# Design review: a nanobody against a Roseateles RND transporter

The target is an RND transporter from Roseateles, and the sequence used may be a single domain of it. The binder is a 118-residue nanobody (VHH).

Target sequence: MDHAAHAPAASVPAAPAPWTLGELRKIDAAGGKITLKHEEIAHLDMPPMTMGFRLRSPSLLEGRKVGERVRFRVEMQSGGLVVTALELAP

Starting nanobody: QVQLQESGGGLVQAGGSLRLSCAASGYTGSIVMMGWYRQAPGKEREFVAAIFSGGRTFYADSVKGRFTISRDNAKNTVYLQMNSLKPEDTAVYYCAALLASEDGDDYWGQGTQVTVSS

Co-folded model of the target and the binder:
Amino acid sequence: MDHAAHAPAASVPAAPAPWTLGELRKIDAAGGKITLKHEEIAHLDMPPMTMGFRLRSPSLLEGRKVGERVRFRVEMQSGGLVVTALELAP
Amino acid sequence: QVQLQESGGGLVQAGGSLRLSCAASGYTGSIVMMGWYRQAPGKEREFVAAIFSGGRTFYADSVKGRFTISRDNAKNTVYLQMNSLKPEDTAVYYCAALLASEDGDDYWGQGTQVTVSS
């Protein structure tokens, strides 16, 4: 709702992207990618689909297995769409 | 083979305008997002603007209000209208496309030079 302050200021981290639900369909640990059968990603106007995404960090894969129902955050970053959080769905 | 062809770059005085174009060809399936990135000498490549297939747009803070991204779906072409150009906008501008694929593949053009003189 509100704009940035009038005065120049140090960068403020953007609010995290909202959580999106999905199913973890494939893990490519060497390539740093996962494939998600995901529900709508509302902040990007992306409909449900099955698609691959790059991971911000390989540590996001700790404890994850193909077939799990997950929640994830995806953001536009300098290299494109990047998964920034990945957890088991509640 | 997927190809992204940029055009519209050039030399322009500060305060001027340019319109970049990027045409996508050779792909199968659908394109989820097309966008523009730029790289100035000695700097890392940075995001400029993107448009998703549903019409949602995103802009880097440094270009908001001055640059407009748009798409001609009939031609699978994306445009970047750059107004109120500043010398700090000088860079090679790259078109990028993200395809709807299980591998998450993205594709990049070879770039077009934009030079803004003061």

Numbering runs sequentially along each chain and follows no antibody scheme. All structures and binding effects here were computed; none was measured in a laboratory.

The site had a hydrophobic face, formed by target Leu44, Met46, Met49, Met51, Met76 and Leu81, and a more polar stretch including Lys26, Lys33, Thr35 and the backbone of Gly52. The nanobody initially covered the hydrophobic face with Val32 and Met33 of CDR1, framework Phe47, Phe52, Arg56 and Phe58 of CDR2, and Leu98 of CDR3. Its CDR3 residues Ser101, Glu102 and Asp103 met the polar stretch.

Each round mutated the reference, meaning the best design so far, and was compared with it.

## 1. S101D + G104R

This CDR3 pair was predicted to be neutral, and the starting design remained the reference. Asp101 kept serine's backbone hydrogen bond to target Gly52. Where Gly104 had only grazed the target, arginine lay against Lys33, Gly52, Phe53 and Arg54 and hydrogen-bonded to the Leu81 backbone. However, it brought a positive charge near target Arg54, and binder Glu102 lost its backbone bond to Gly52. The gains and costs may have cancelled.

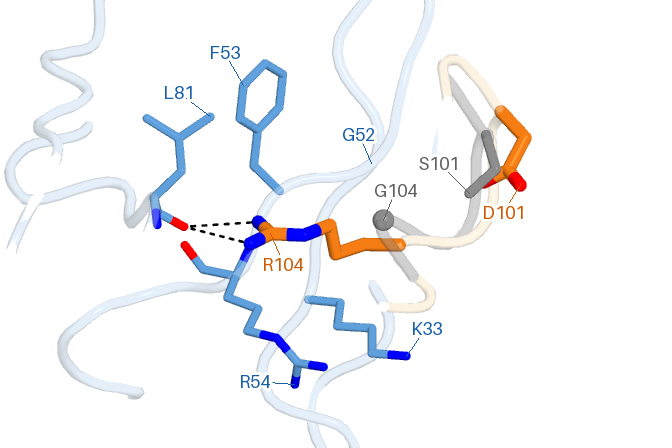
S101D + G104R near target Lys33, Gly52, Phe53, Arg54 and Leu81, with old side chains in gray, new ones in orange and target residues in blue. Here and below, any dashes link polar atoms that lie close in one sampled model; the discussion ignores those that don't recur across predictions.

## 2. E102L

E102L ranked about level with the reference and was not kept. Like glutamate, leucine rested against target Thr35 and Thr50 and made backbone-mediated hydrogen bonds with Thr35 and Gly52. These contacts apparently did not need a negative charge.

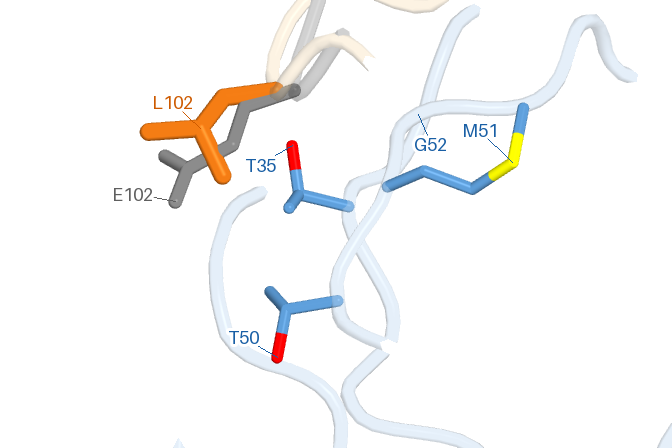
E102L beside target Thr35, Thr50, Met51 and Gly52.

## 3. F52I

By the model, F52I was about as likely to bind as the reference, which stayed in place. The CDR2 phenylalanine had reached target Leu44, Met76 and Leu81, whereas the smaller isoleucine touched Leu44 and Met46. Binder Glu102 also lost its packing against Thr35 and its backbone bond to Gly52. The hydrophobic face seemed able to accept an aliphatic side chain in place of the ring.

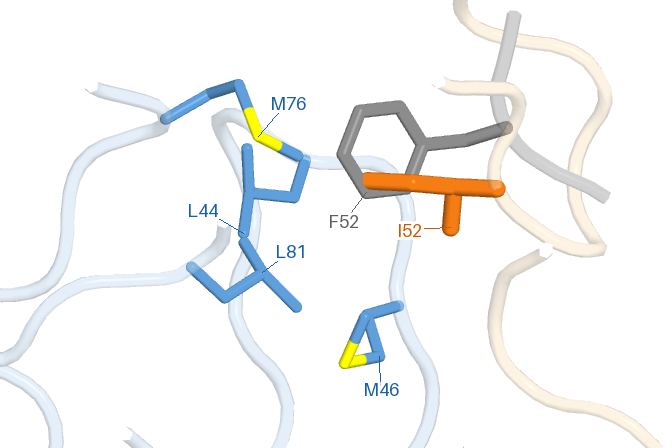
F52I among target Leu44, Met46, Met76 and Leu81.

## 4. F52L + D106N

The predicted effect of F52L + D106N was neutral, and neither mutation was retained. Leu52 kept only target Leu44 of the ring's partners, while CDR3 position 106 had no lasting contact before or after.

Elsewhere, binder Tyr37 gained a hydrogen bond to the target Gly79 backbone, Phe47 traded Met76 for Gly79, and Arg56 traded Asp45 for His43. Glu102 lost contact with target Thr50. This redistribution may have offset the reduced packing at position 52.

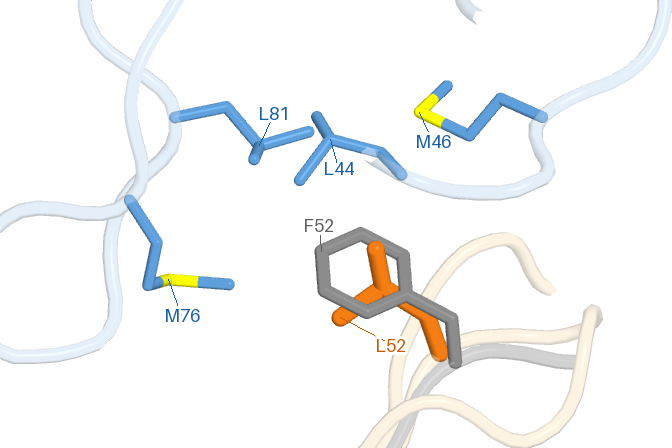
F52L with target Leu44, Met46, Met76 and Leu81.

## 5. D103G

D103G was expected to bind about as well as the reference and was set aside. Removing the CDR3 carboxylate abolished the salt bridge to target Lys26, but the backbone hydrogen bond to Lys33 survived. The ion pair evidently contributed little, as is common when water competes for surface charges.

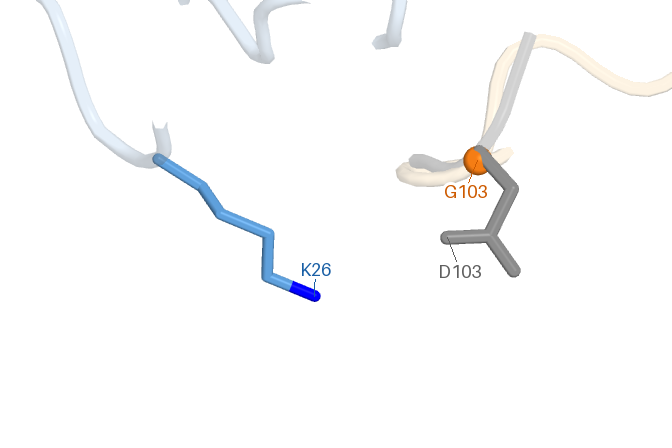
D103G near target Lys26.

## 6. S101A

With S101A the ranking was essentially unchanged, so serine stayed. Alanine preserved the main-chain bond to target Gly52, which needs no side-chain hydroxyl. Binder Asp103 lost its salt bridge to Lys26, again with no apparent penalty.

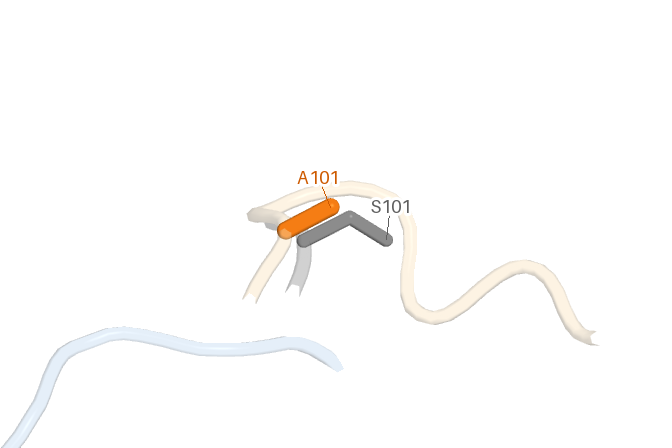
S101A, with no target residue close enough to be drawn.

## 7. L98I

L98I was predicted to be neutral and was not carried forward. Leucine had lain against target Met51 and Leu81, and its beta-branched isomer kept only Leu81. Binder Glu102 also lost its backbone bond to Gly52. A nonpolar side chain that still reached Leu81 appeared sufficient at this CDR3 position.

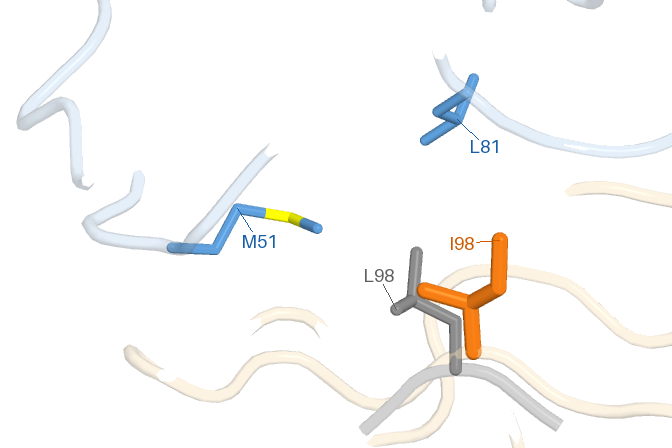
L98I beside target Met51 and Leu81.

## 8. F52H + G104D

This combination was far less likely to bind, by the model, and was discarded. In the reference, binder Phe52 sat against target Leu44, Met76 and Leu81, and Gly104 skimmed Lys33 and Gly52. The variant could not be placed reliably, so its contacts were unknown. A polar histidine may have suited the hydrophobic face poorly, or aspartate may have disturbed CDR3, but the effects could not be separated.

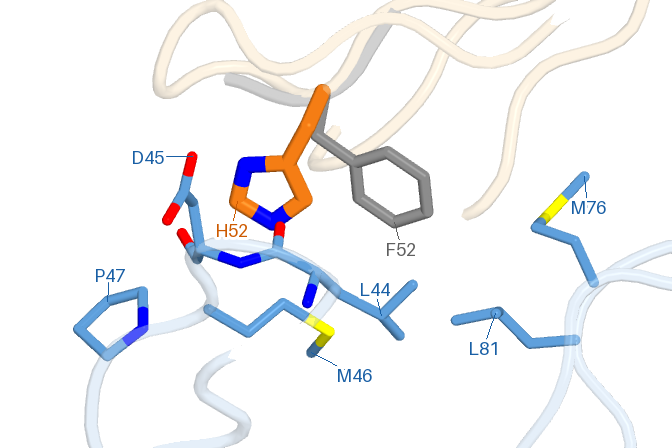
F52H, laid onto the earlier design's pose, near target Leu44, Met46, Met76 and Leu81.

## 9. A100F + D106S

A100F + D106S ranked worse, leaving the reference unchanged. In CDR3, Ala100 had only brushed target Met49, and phenylalanine made fuller contact with it. Position 106 again had no stable partner. The contacts did not explain the decline, which could have come from either mutation.

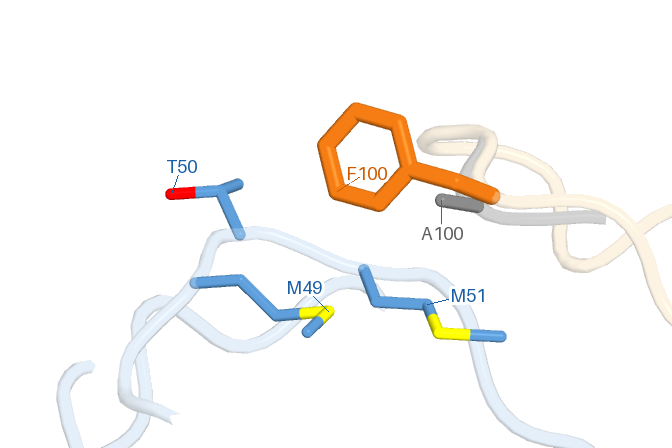
A100F next to target Met49, Thr50 and Met51.

## 10. E102M

The model rated E102M no more or less likely to bind, and it was not adopted. Methionine kept the packing against target Thr35 and Thr50 and the hydrogen bond to Thr35, but lost the backbone bond to Gly52. As with leucine, an uncharged side chain seemed adequate here.

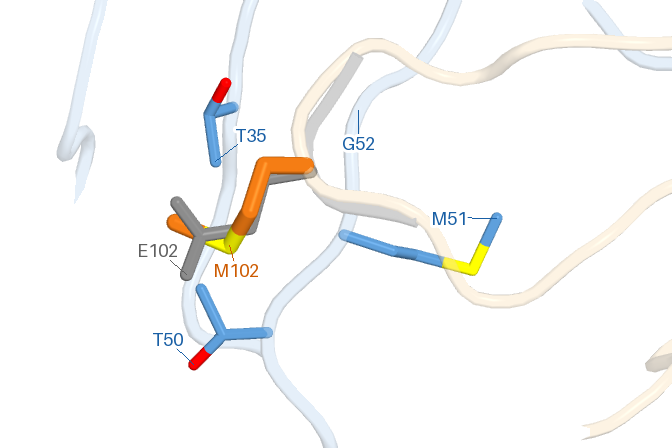
E102M alongside target Thr35, Thr50, Met51 and Gly52.

## 11. S101T

S101T was predicted to be beneficial and became the new reference. Threonine made the same backbone bond to target Gly52 as serine, while binder Glu102 lost its packing against Thr50, so the contacts did not account for the gain. One possibility is that beta branching, which serine, alanine and aspartate all lack, steadied CDR3 in its bound shape.

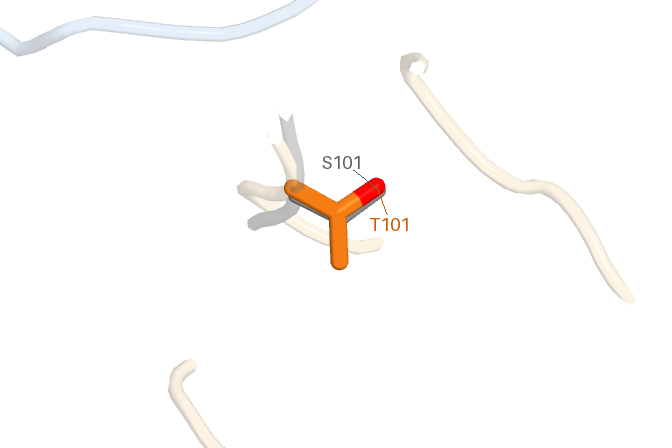
S101T, with no target residue within drawing range.

## 12. R56Y + A100F

Against the S101T reference, R56Y + A100F was expected to be a much weaker binder and was dropped. In that reference, binder Arg56 leaned on target Leu44 and Asp45 and formed a salt bridge with Asp45, while Ala100 lightly touched Met49, Thr50 and Met51. No dependable binding pose emerged for the variant. A100F had now appeared in both this and the unfavorable pair of round 9, which cast suspicion on bulk at position 100, although neither round isolated it.

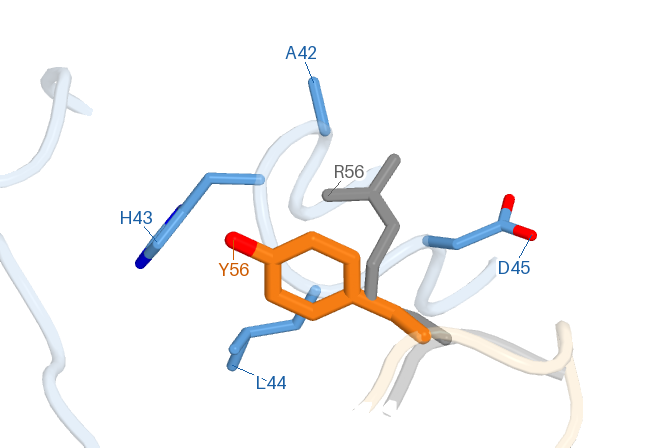
R56Y near target Ala42, His43, Leu44 and Asp45.

## 13. R56I

R56I ranked better and joined S101T in the reference. Isoleucine gave up the salt bridge to target Asp45 but still packed against Leu44 and Asp45. A compact hydrophobic side chain may have suited the Leu44 edge better than a long, flexible, charged one. The result also suggested that losing this salt bridge did not by itself explain round 12.

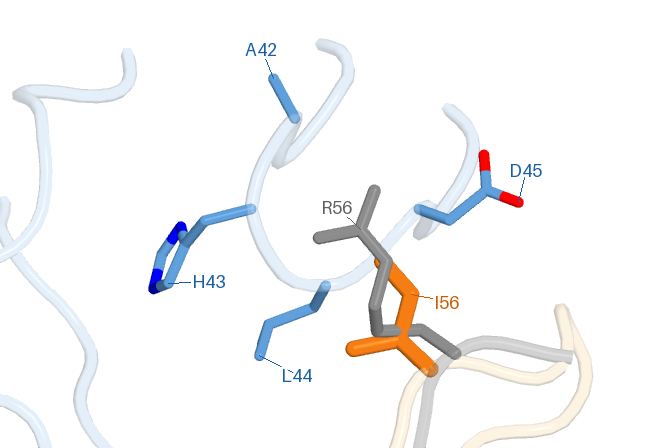
R56I beside target Ala42, His43, Leu44 and Asp45.

## 14. E102D

On its own, E102D was predicted to be neutral, and the reference kept glutamate. The shorter aspartate preserved the packing against target Thr35 and the backbone-mediated bonds with Thr35 and Gly52. Position 102 appeared as tolerant of a change in length as of a change in charge.

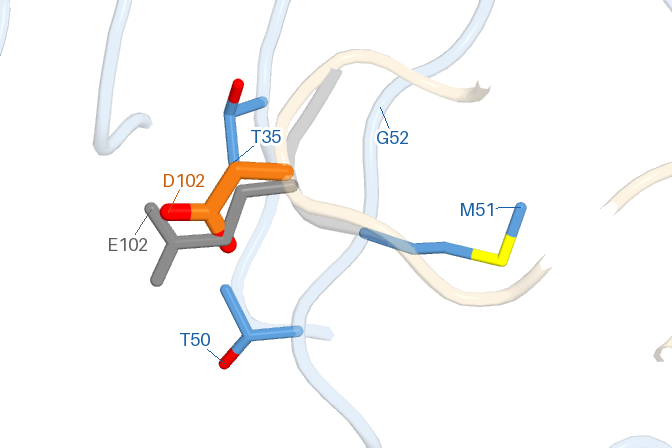
E102D with target Thr35, Thr50, Met51 and Gly52.

## 15. M34T + E102D

M34T + E102D was expected to be a stronger binder, and both mutations entered the reference. Asp102 kept glutamate's contacts, and CDR1 position 34 had no persistent target contact as either methionine or threonine. Binder Tyr37 shifted its packing from target Gly80 to Gly79 and hydrogen-bonded to the Gly79 backbone, and Phe47 also gained contact with Gly79.

Because E102D alone had been neutral on the same reference, the gain pointed to M34T, by itself or together with Asp102. Threonine may have acted indirectly, adjusting how the framework met this target loop. Similar Gly79 contacts had brought no net gain in round 4, however, so that explanation remained tentative.

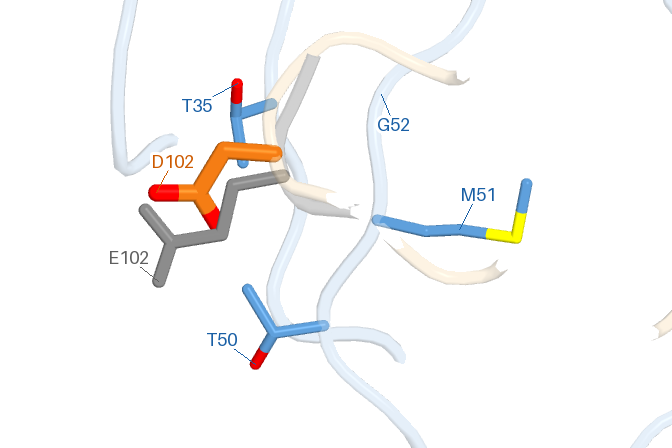
E102D, made together with M34T, near target Thr35, Thr50, Met51 and Gly52.

## 16. G104N

G104N was predicted to be strongly deleterious and was rejected. Glycine had made only glancing contact with target Gly52. Asparagine packed against it and hydrogen-bonded to its backbone, while binder Asp102 lost its own bond to Gly52.

That bond had been lost harmlessly before, so its loss was an incomplete explanation. Asparagine may have strained the loop or competed for the target backbone. Arg104 had been tolerated alongside S101D in an earlier background, perhaps because its longer reach supplied compensating contacts.

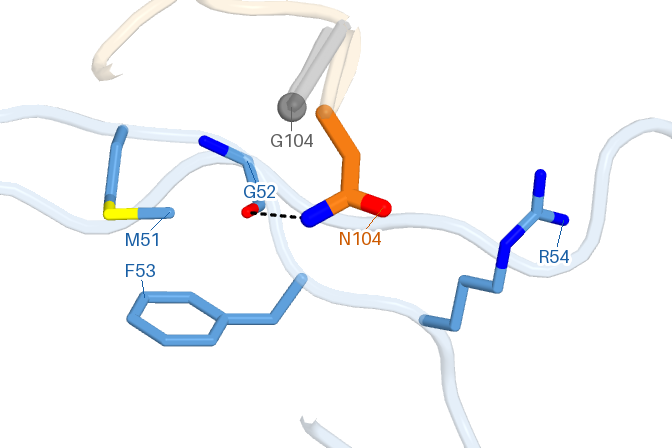
G104N next to target Met51, Gly52, Phe53 and Arg54.

## 17. L98R

L98R ranked far worse, and the reference stood. Arginine retained leucine's contact with target Met51 but lost Leu81 and placed a positive charge near target Arg54. The nanobody shifted on the target, and its Asp102 lost the backbone bond to Gly52. Since isoleucine had been tolerated, the likely problem was a charge in a hydrophobic spot, compounded by repulsion.

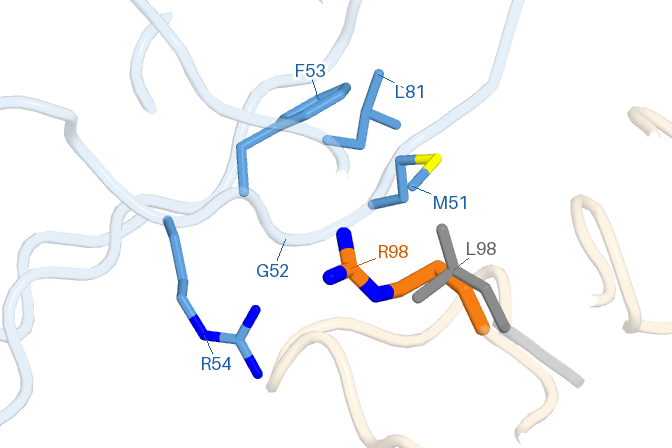
L98R among target Met51, Gly52, Phe53, Arg54 and Leu81.

## The best design and what the target wants

The best design came from round 15 and carried M34T + R56I + S101T + E102D. It ranked far better than the start, and its interface was predicted with confidence.

Final nanobody: QVQLQESGGGLVQAGGSLRLSCAASGYTGSIVMTGWYRQAPGKEREFVAAIFSGGITFYADSVKGRFTISRDNAKNTVYLQMNSLKPEDTAVYYCAALLATDDGDDYWGQGTQVTVSS

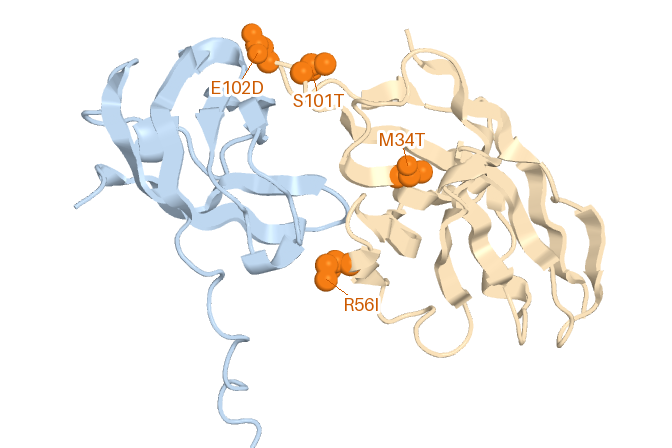
The whole final complex, with the target in pale blue, the binder in pale orange and the side chains that differ from the start as orange spheres.

The predictions favor nonpolar coverage of the target's methionine- and leucine-rich face. Binder Val32, Met33, Phe47 and Phe58 contributed throughout the path from start to final design but were never mutated. Positions 52 and 98 suit hydrophobic side chains, with some freedom of shape, and isoleucine is favored over arginine at 56, beside target Leu44. Threonine is favored at 34, in the tested pairing with Asp102, where binder Tyr37 and Phe47 meet target Gly79.

Along the polar stretch, the predictions favor keeping CDR3's backbone-mediated bonds to target Lys33, Thr35 and Gly52. Threonine is preferred at binder position 101, while 102 accepts acidic or hydrophobic side chains. The salt bridges to target Lys26 and Asp45 both appear dispensable.

The clearest things to avoid are arginine at binder position 98 and asparagine at 104, where glycine is the safest choice. Phe100, His52, Asp104, Tyr56 and Ser106 also warrant caution, though each was tested only in unfavorable pairs. Extra contacts alone did not reliably improve predicted binding.